The binder covers a patch of strands and adjoining loops on ThiS, a thiamine biosynthesis protein from Bacillota. One side of the patch is largely hydrophobic, while the other carries charged and polar side chains. The binder is an antibody Fv with a heavy chain (HC) and a light chain (LC).

Target sequence: MIKVNGLKIEFKHGMTVADALKSAGKSPDSMTLVVLDGKLLPCGQPYKDSLADGSEIRLLPIVSGG

Starting design: VH: QVQLVESGGGVVQPGRSLRLSCAASGFTVSDYFMHWVRQTPDRGLEWVAIIFDNGNIKFYADSVKGRFTISRDNYKNTLYLQMNSLRAEDTAVYFCARESRPGIIGIALAYWGQGTLVTVSS VL: DIQMTQSPSTLSASVGDRVTITCRASQSIDSYLAWYQQKPGKAPKLLIYKASNLQTGVPSRFSGSGSGTEFTLTISGLQPDDFVTYYCLQVFKLATFGQGTKVEIK

Structure prediction before any mutation:
């Protein structure tokens, strides 16, 4: 089981962050930070980072902070 | 031992500026997400700002955005809060706080300083 | 914006009592909630993180539960030092504190 902003997604072996976001109906733009298990992922990349069963993804919008 | 010590508080008139410092020891400040939190008798605890461990990403509470700037000096291992255009509503005890684990956000503000008082009054 | 609402605002109890403090989030925060104790004139002290995990050095009479939007802090067997103020904090999206609960001696 994977979580994307608390939404539960079925974990599948070989699943990436991009796969989980697609399954959750999310397409983060350049104004969205992607946090995997508490760690910020580099922005603007394809998000092919590997998931483990129990991984948690949070999307943090860059609220006009700068 | 993790220790945070705030300084720079005082009494100032509205519209003036202050810079608060938070001297850190027992850890490297740039390894952690760091926060400022303030407390008033009538509004309790209020989160103010965060600086990410990369030093480039910063967020602010709406009540201070455009007036306050969080920053750090890695050589001095010190966190700062530059407070401009101060208002009476900014009167509070200001704490710096550290996340629980290096490079991780969303666990808890686990370590706190003892705070520094800022009073904004005519 | 995630708002956190604590109840009750003030709680009267006796030494030895079991008390429960509730925190409600305006939207789901999963388990991204911490509980703090604050004595007068001191910085807040972390008690519970990730809704139910006891921080190192915190007495086992403190416990936390909940997920989603409703969370509780339970103190089983109140001690004299426990008659102070408690805060919840969401850390799902930046950070937001509840307004606090003062536990007073009856």

Numbering is sequential along each chain, rather than by an antibody scheme. Binder residues carry HC or LC, and all others belong to the target. Every structure and every effect on binding here is computed, not measured.

At the start, HC Phe52, HC Ile57 and HC Phe59 cover the hydrophobic side, formed by Leu33, Leu40 and Ile62. CDR-H3 lies along Gly38 and Lys39, and the light chain faces Lys3, Asn5 and Glu56, with a salt bridge from LC Lys50 to Glu56. Both chains reach Arg58. Each design is built on and compared with the best so far, called the reference.

## Design 1

HC Ser100Gly with LC Phe92Ser is expected to hurt badly, and the complex cannot be modelled with confidence. HC Ser100 has no stable target contact, whereas LC Phe92 in CDR-L3 lies against Asn5 and Arg58. Serine probably leaves that space underfilled, although glycine could also loosen CDR-H3.

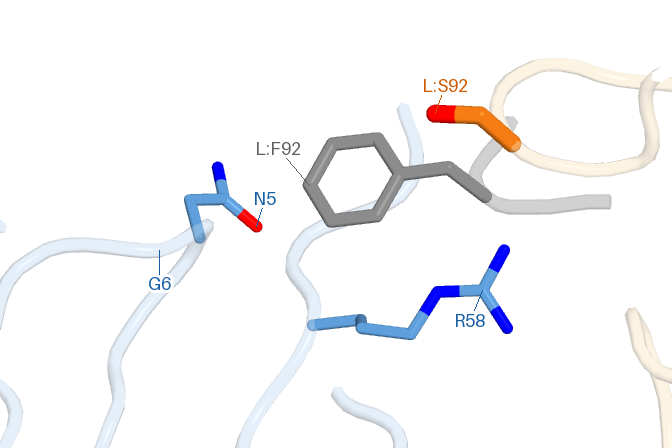
LC Phe92Ser beside Asn5, Gly6 and Arg58, with the old side chain gray, the new one orange and target residues blue. Only one of the repeated predictions is pictured each time, with dashes for its possible hydrogen bonds; only those that persist from model to model count as bonds in the text.

## Design 2

Combining HC Ile57Val, LC Asp30Tyr and LC Tyr32Phe is far inferior by the score, with no reliable placement. The edits shorten a side chain touching Leu33, remove the charge paired with Lys3 and delete the hydroxyl bonded to Glu56. Any of these could matter.

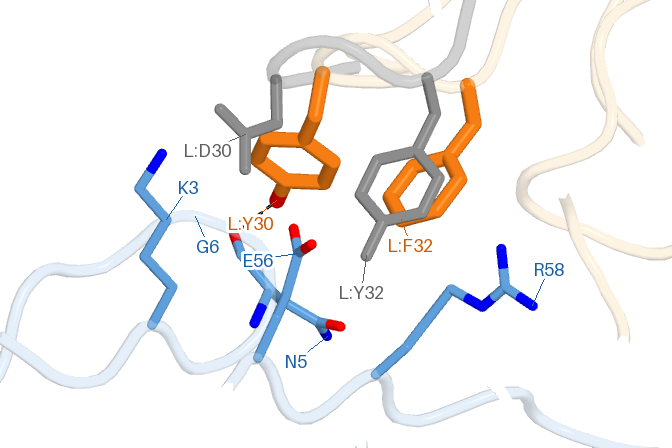
LC Asp30Tyr and LC Tyr32Phe near Lys3, Glu56 and Arg58.

## Design 3

LC Phe92Met with LC Lys93Phe is expected to help, and becomes the reference. Methionine keeps the packing on Asn5 and Arg58 and the backbone hydrogen bond to Arg58. LC Lys93 only grazes Leu60, but its replacement rests against Asn5, and LC Asp30 now touches Gly6. Fuller coverage of this loop plausibly explains the gain, which belongs to the pair.

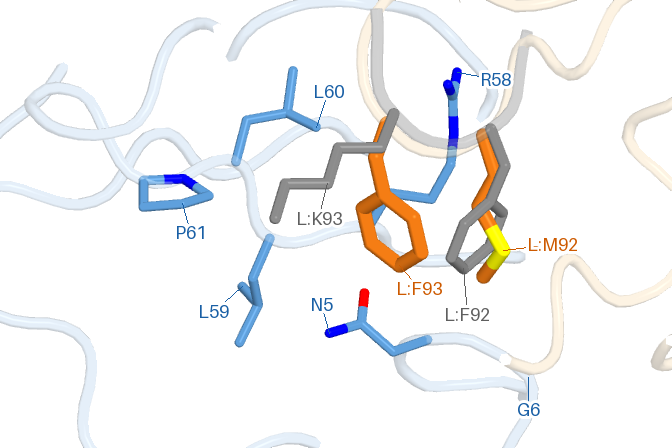
LC Phe92Met and LC Lys93Phe near Asn5, Arg58 and Leu60.

## Design 4

With HC Ile104Tyr, HC Ala108Gly and LC Met92Ser, the Fv is much less likely to bind, by the model, and its position is uncertain. HC Ile104 sits against Gly38 and Lys39, where a tyrosine may fit poorly. HC Ala108 makes no lasting contact, and serine again shrinks the side chain beside Arg58.

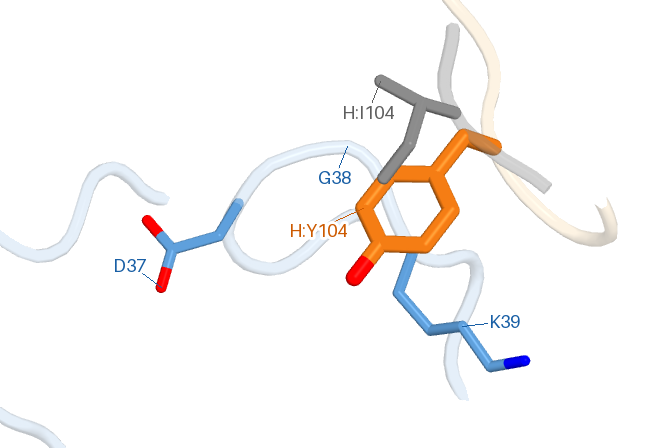
HC Ile104Tyr beside Asp37, Gly38 and Lys39.

## Design 5

HC Gly106Trp plus LC Asp30Gln is predicted to be very harmful, leaving no trustworthy complex. HC Gly106 just brushes Arg58, so there may be no room for an indole. Glutamine relieves the like-charge approach of LC Asp30 to Glu56, but cannot form its salt bridge with Lys3.

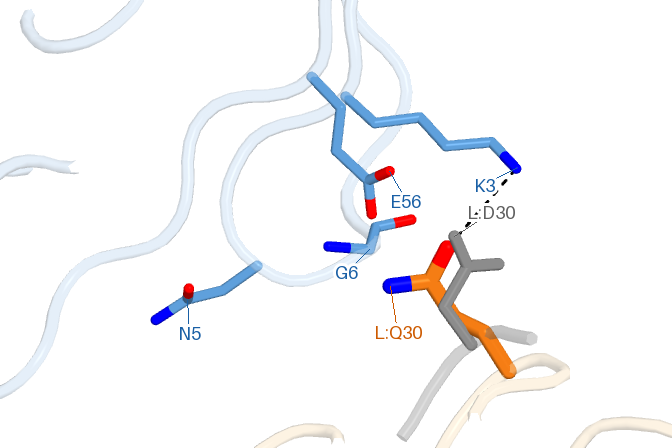
LC Asp30Gln near Lys3, Gly6 and Glu56.

## Design 6

The edits HC Phe59Pro, LC Asp30Pro and LC Tyr32Phe are inferior by the score. The CDR-H2 proline gives up Leu33 and Ile62, and the CDR-L1 proline loses Lys3. LC Phe32 packs against Glu56 and Arg58 without a hydrogen bond, and LC Lys50 loses its salt bridge to Glu56. Both sides of the interface thin out.

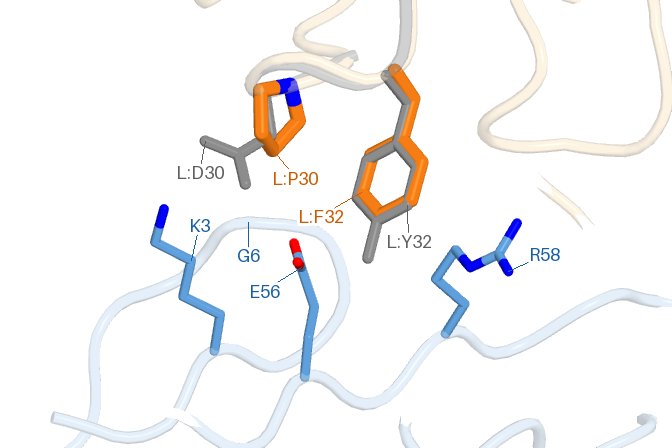
LC Asp30Pro and LC Tyr32Phe facing Lys3, Glu56 and Arg58.

## Design 7

LC Met92Tyr together with LC Phe93Leu is expected to hurt greatly, and no dependable binding mode emerges. Both original side chains cover Asn5. Since phenylalanine fits at LC 92 in the starting design, a ring alone is an unlikely culprit; the added hydroxyl or the smaller neighbour may be responsible.

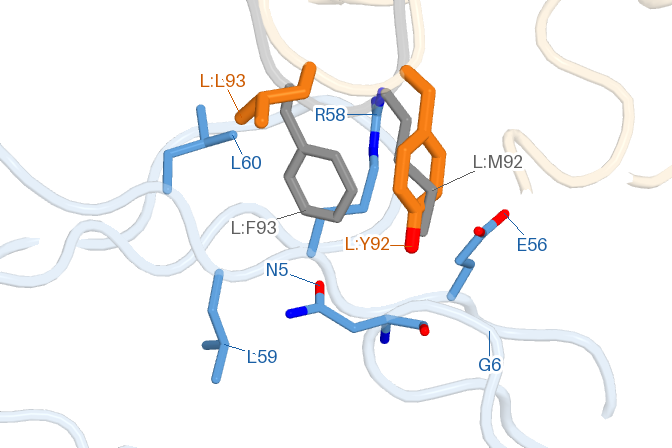
LC Met92Tyr and LC Phe93Leu around Asn5 and Arg58.

## Design 8

Pairing HC Ile105Leu with LC Tyr32Glu is much inferior by the score, and the model cannot settle the Fv on the target. HC Ile105 bonds to Gly38 and Arg58 through its backbone, which leucine could in principle preserve. The glutamate is more suspect, putting negative charge where tyrosine hydrogen-bonds to Glu56.

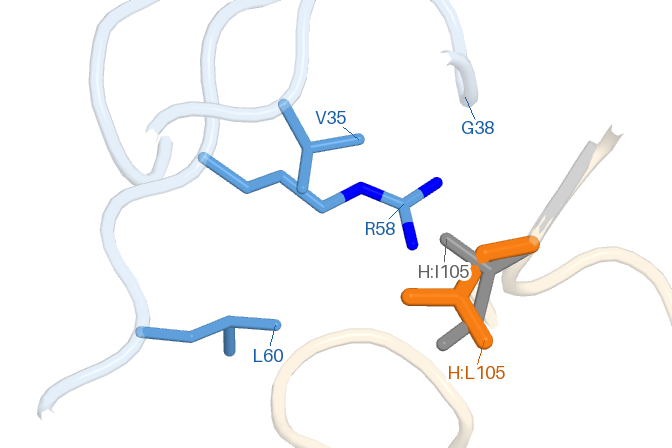
HC Ile105Leu near Val35, Gly38 and Arg58.

## Design 9

HC Ile105Val, LC Asp30Ser and LC Met92Arg make the Fv far less likely to bind, by the model, with no convincing placement. Valine trims the CDR-H3 side chain, serine removes the charge that pairs with Lys3, and arginine would bring positive charge beside Arg58. The electrostatic changes offer a plausible explanation.

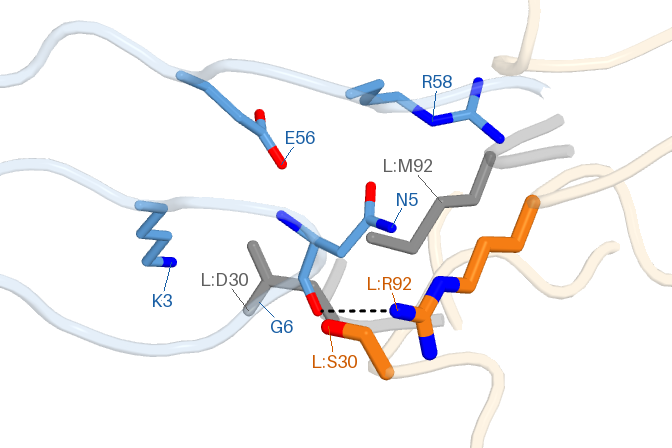
LC Met92Arg and LC Asp30Ser near Lys3, Asn5 and Arg58.

## Design 10

HC Gly103Tyr with HC Ile105Arg is predicted to be severely harmful, and the complex is poorly defined. HC Gly103 skims Gly38 and Lys39, so a ring could crowd the loop whose backbone pairs with HC 105. The new arginine may also repel Arg58.

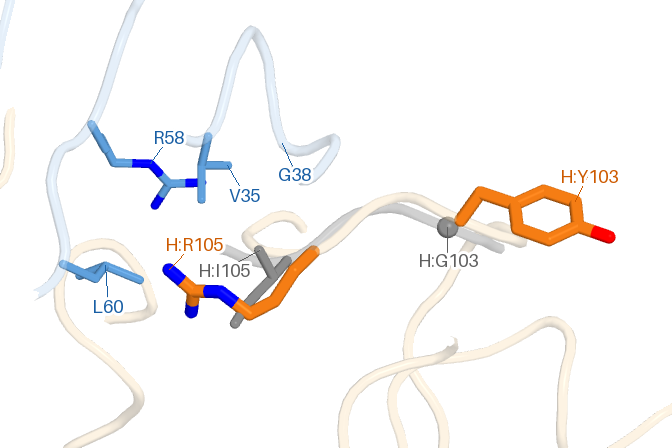
HC Ile105Arg and HC Gly103Tyr with Val35, Gly38 and Arg58.

## Design 11

Together, HC Gly106Ala, LC Tyr32Trp and LC Met92Phe are expected to hurt substantially, yielding no credible arrangement. All three positions border Arg58 and all three side chains grow, so crowding is a reasonable guess. The phenylalanine restores a starting residue, though now beside LC Phe93.

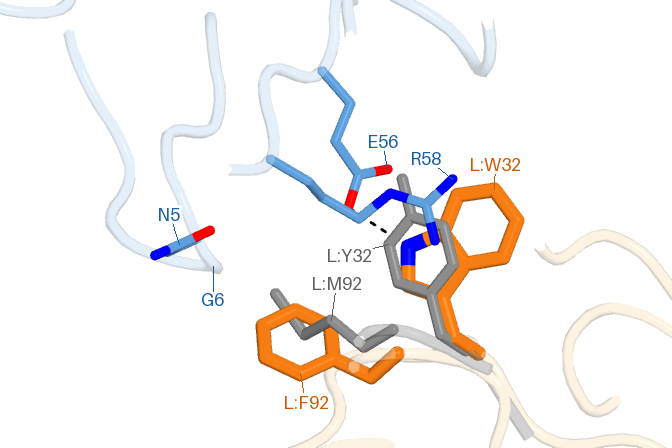
LC Met92Phe and LC Tyr32Trp around Asn5, Glu56 and Arg58.

## Design 12

The set HC Phe52Tyr, HC Phe59Tyr and LC Leu94Asn is inferior by the score. HC Tyr52 retains Leu33 and Leu40. HC Tyr59 keeps its packing, extends to Pro61 and Val63, and hydrogen-bonds to the backbone of Pro61 and Ile62. LC Asn94 loses only a glancing contact with Leu60. The contacts do not explain the decline, though burying polar groups may carry a cost.

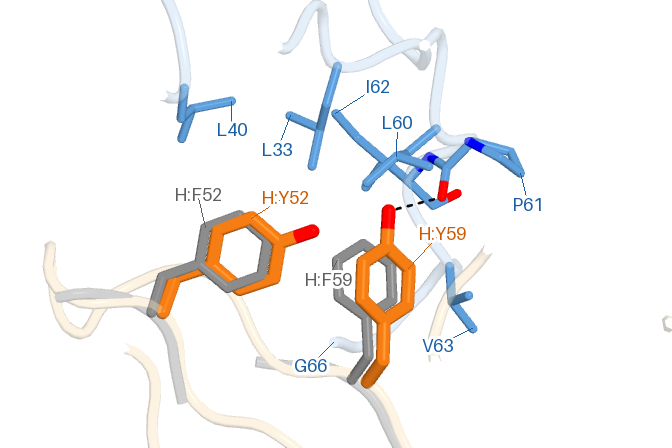
HC Phe59Tyr and HC Phe52Tyr over Leu33, Leu40, Pro61 and Ile62.

## Design 13

HC Phe59Ala with LC Tyr32Trp is predicted to be harmful. Alanine cannot reach Leu33 or Ile62, while tryptophan keeps a hydrogen bond to Glu56 and packs against it and Arg58. Arg58 exchanges a backbone partner, LC Met92, for HC Gly106, and HC Ile105 gains Val35. The lost hydrophobic cover seems the likeliest cost.

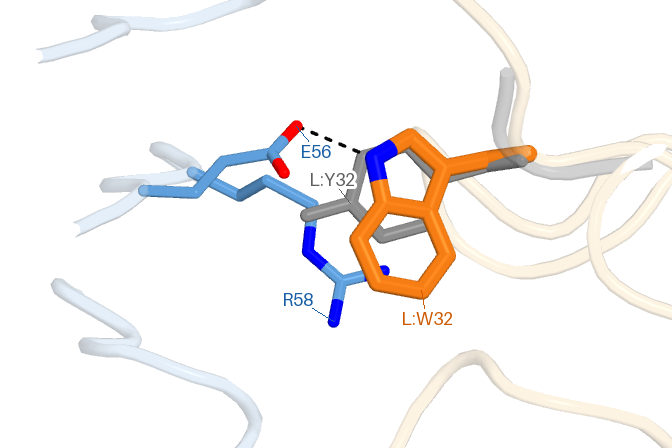
LC Tyr32Trp beside Glu56 and Arg58.

## Design 14

Binding is much less likely, by the model, with HC Phe52Met, HC Gly106Ala and LC Val91Glu, and the docking becomes unreliable. Methionine replaces the ring on Leu33 and Leu40, and alanine adds bulk near Arg58. LC Val91 binds Arg58 through its backbone, so a glutamate side chain there need not point toward that charge.

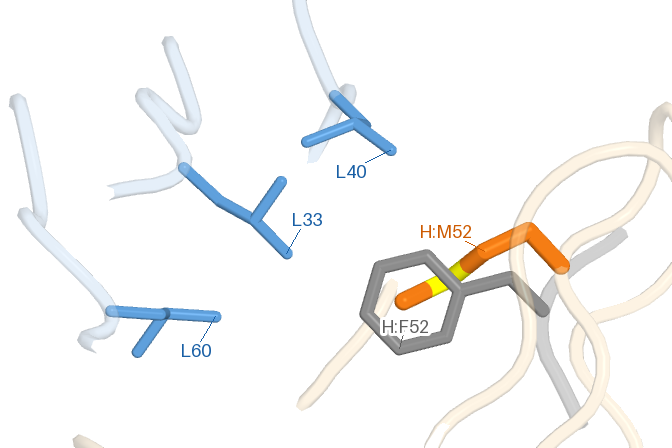
HC Phe52Met near Leu33, Leu40 and Leu60.

## Design 15

HC Phe59Trp, LC Tyr32Phe and LC Leu94Val are expected to hurt. Tryptophan spreads along Leu60 through Val63 but leaves Leu33. LC Phe32 keeps Arg58 while losing the hydrogen bond to Glu56, and valine drops the faint Leu60 contact. The broader packing apparently fails to offset these losses.

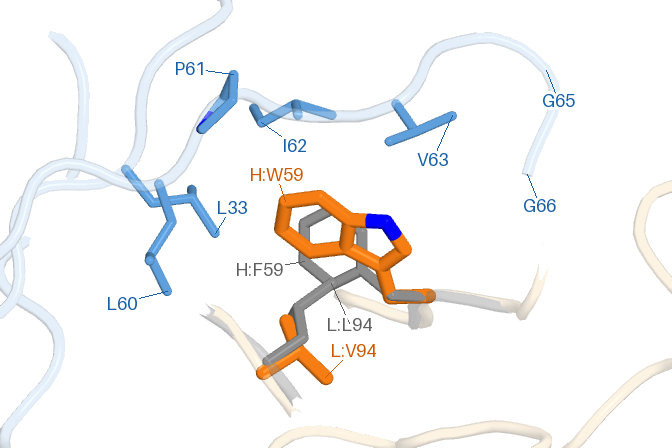
HC Phe59Trp and LC Leu94Val near Leu33, Leu60, Pro61 and Ile62.

## Design 16

The combination of HC Ile105Asn, HC Ile107Leu and LC Ser31Asp is superior by the score, and becomes the reference. Asparagine keeps the backbone bonds to Gly38 and Arg58 and adds a side-chain hydrogen bond to Arg58, whose guanidinium suits an amide oxygen. HC 107 stays clear of the target, while LC Asp31 introduces like charge near Glu56. The new bond is the most plausible benefit, though it is not tested alone.

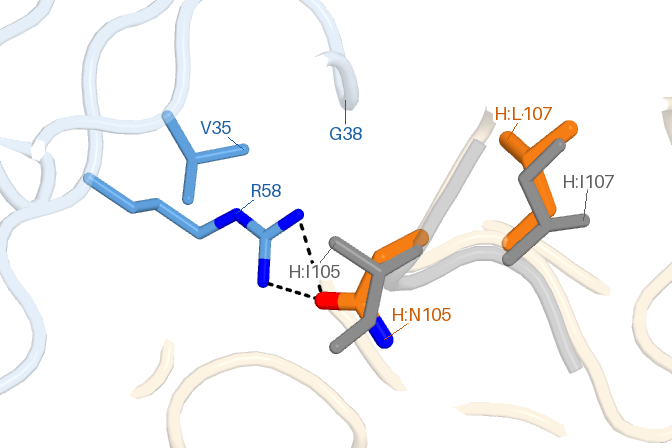
HC Ile105Asn and HC Ile107Leu near Val35, Gly38 and Arg58.

## Design 17

HC Asn105Ile plus LC Met92Ser is predicted to be strongly harmful, with the Fv no longer placed securely. Isoleucine removes the added bond to Arg58, but earlier references accommodate it. That casts suspicion on serine, which probably covers too little of Asn5 and Arg58, as in designs 1 and 4.

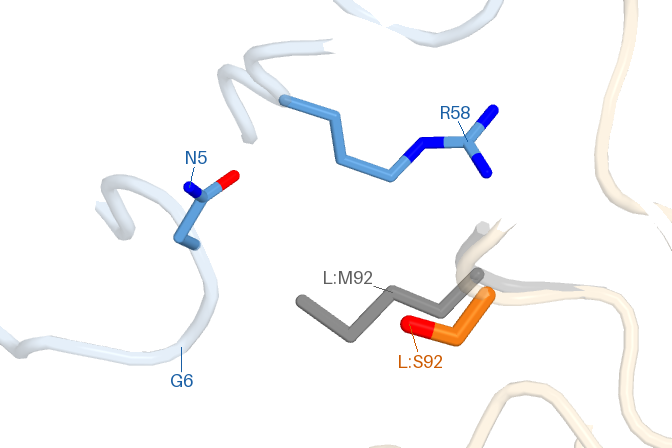
LC Met92Ser beside Asn5, Gly6 and Arg58.

## What the target wants

The overall best is design 16, carrying HC Ile105Asn, HC Ile107Leu, LC Ser31Asp, LC Phe92Met and LC Lys93Phe. It is far superior to the start by the score, although its modelled interface is only moderately confident.

Final design: VH: QVQLVESGGGVVQPGRSLRLSCAASGFTVSDYFMHWVRQTPDRGLEWVAIIFDNGNIKFYADSVKGRFTISRDNYKNTLYLQMNSLRAEDTAVYFCARESRPGINGLALAYWGQGTLVTVSS VL: DIQMTQSPSTLSASVGDRVTITCRASQSIDDYLAWYQQKPGKAPKLLIYKASNLQTGVPSRFSGSGSGTEFTLTISGLQPDDFVTYYCLQVMFLATFGQGTKVEIK

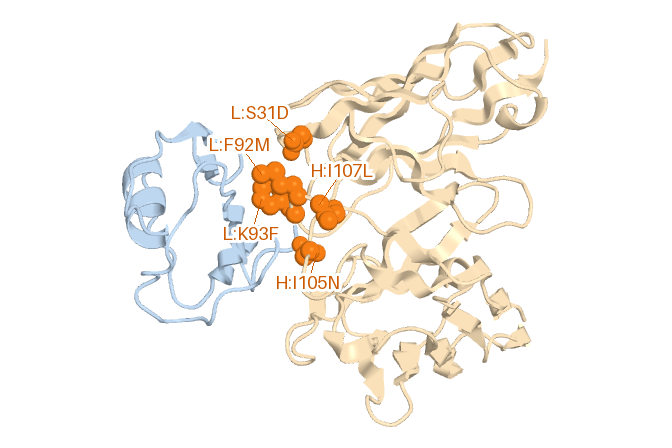
The whole final complex, with the target pale blue, the binder pale orange and side chains that differ from the start as orange spheres.

The predictions favor a close fit around Arg58, with backbone hydrogen bonds from HC 105, LC 91 and LC 92, and a small amide at HC 105, whose backbone also pairs with Gly38. They favor sizeable nonpolar side chains over Asn5, namely LC Met92 and LC Phe93. On the charged side, they keep LC Asp30 opposite Lys3, and a hydrogen-bonding aromatic at LC 32 with LC Lys50 opposite Glu56. On the hydrophobic side, they keep phenylalanines at HC 52 and HC 59 and isoleucine at HC 57, with HC Ile104 along the Gly38 loop.

They disfavor serine at LC 92, positive charge beside Arg58, an acid at LC 32, loss of the acid at LC 30, shrinking HC 59, and enlarging HC Gly103 or HC Gly106. Because every design combines edits, these preferences are inferences from the overall pattern.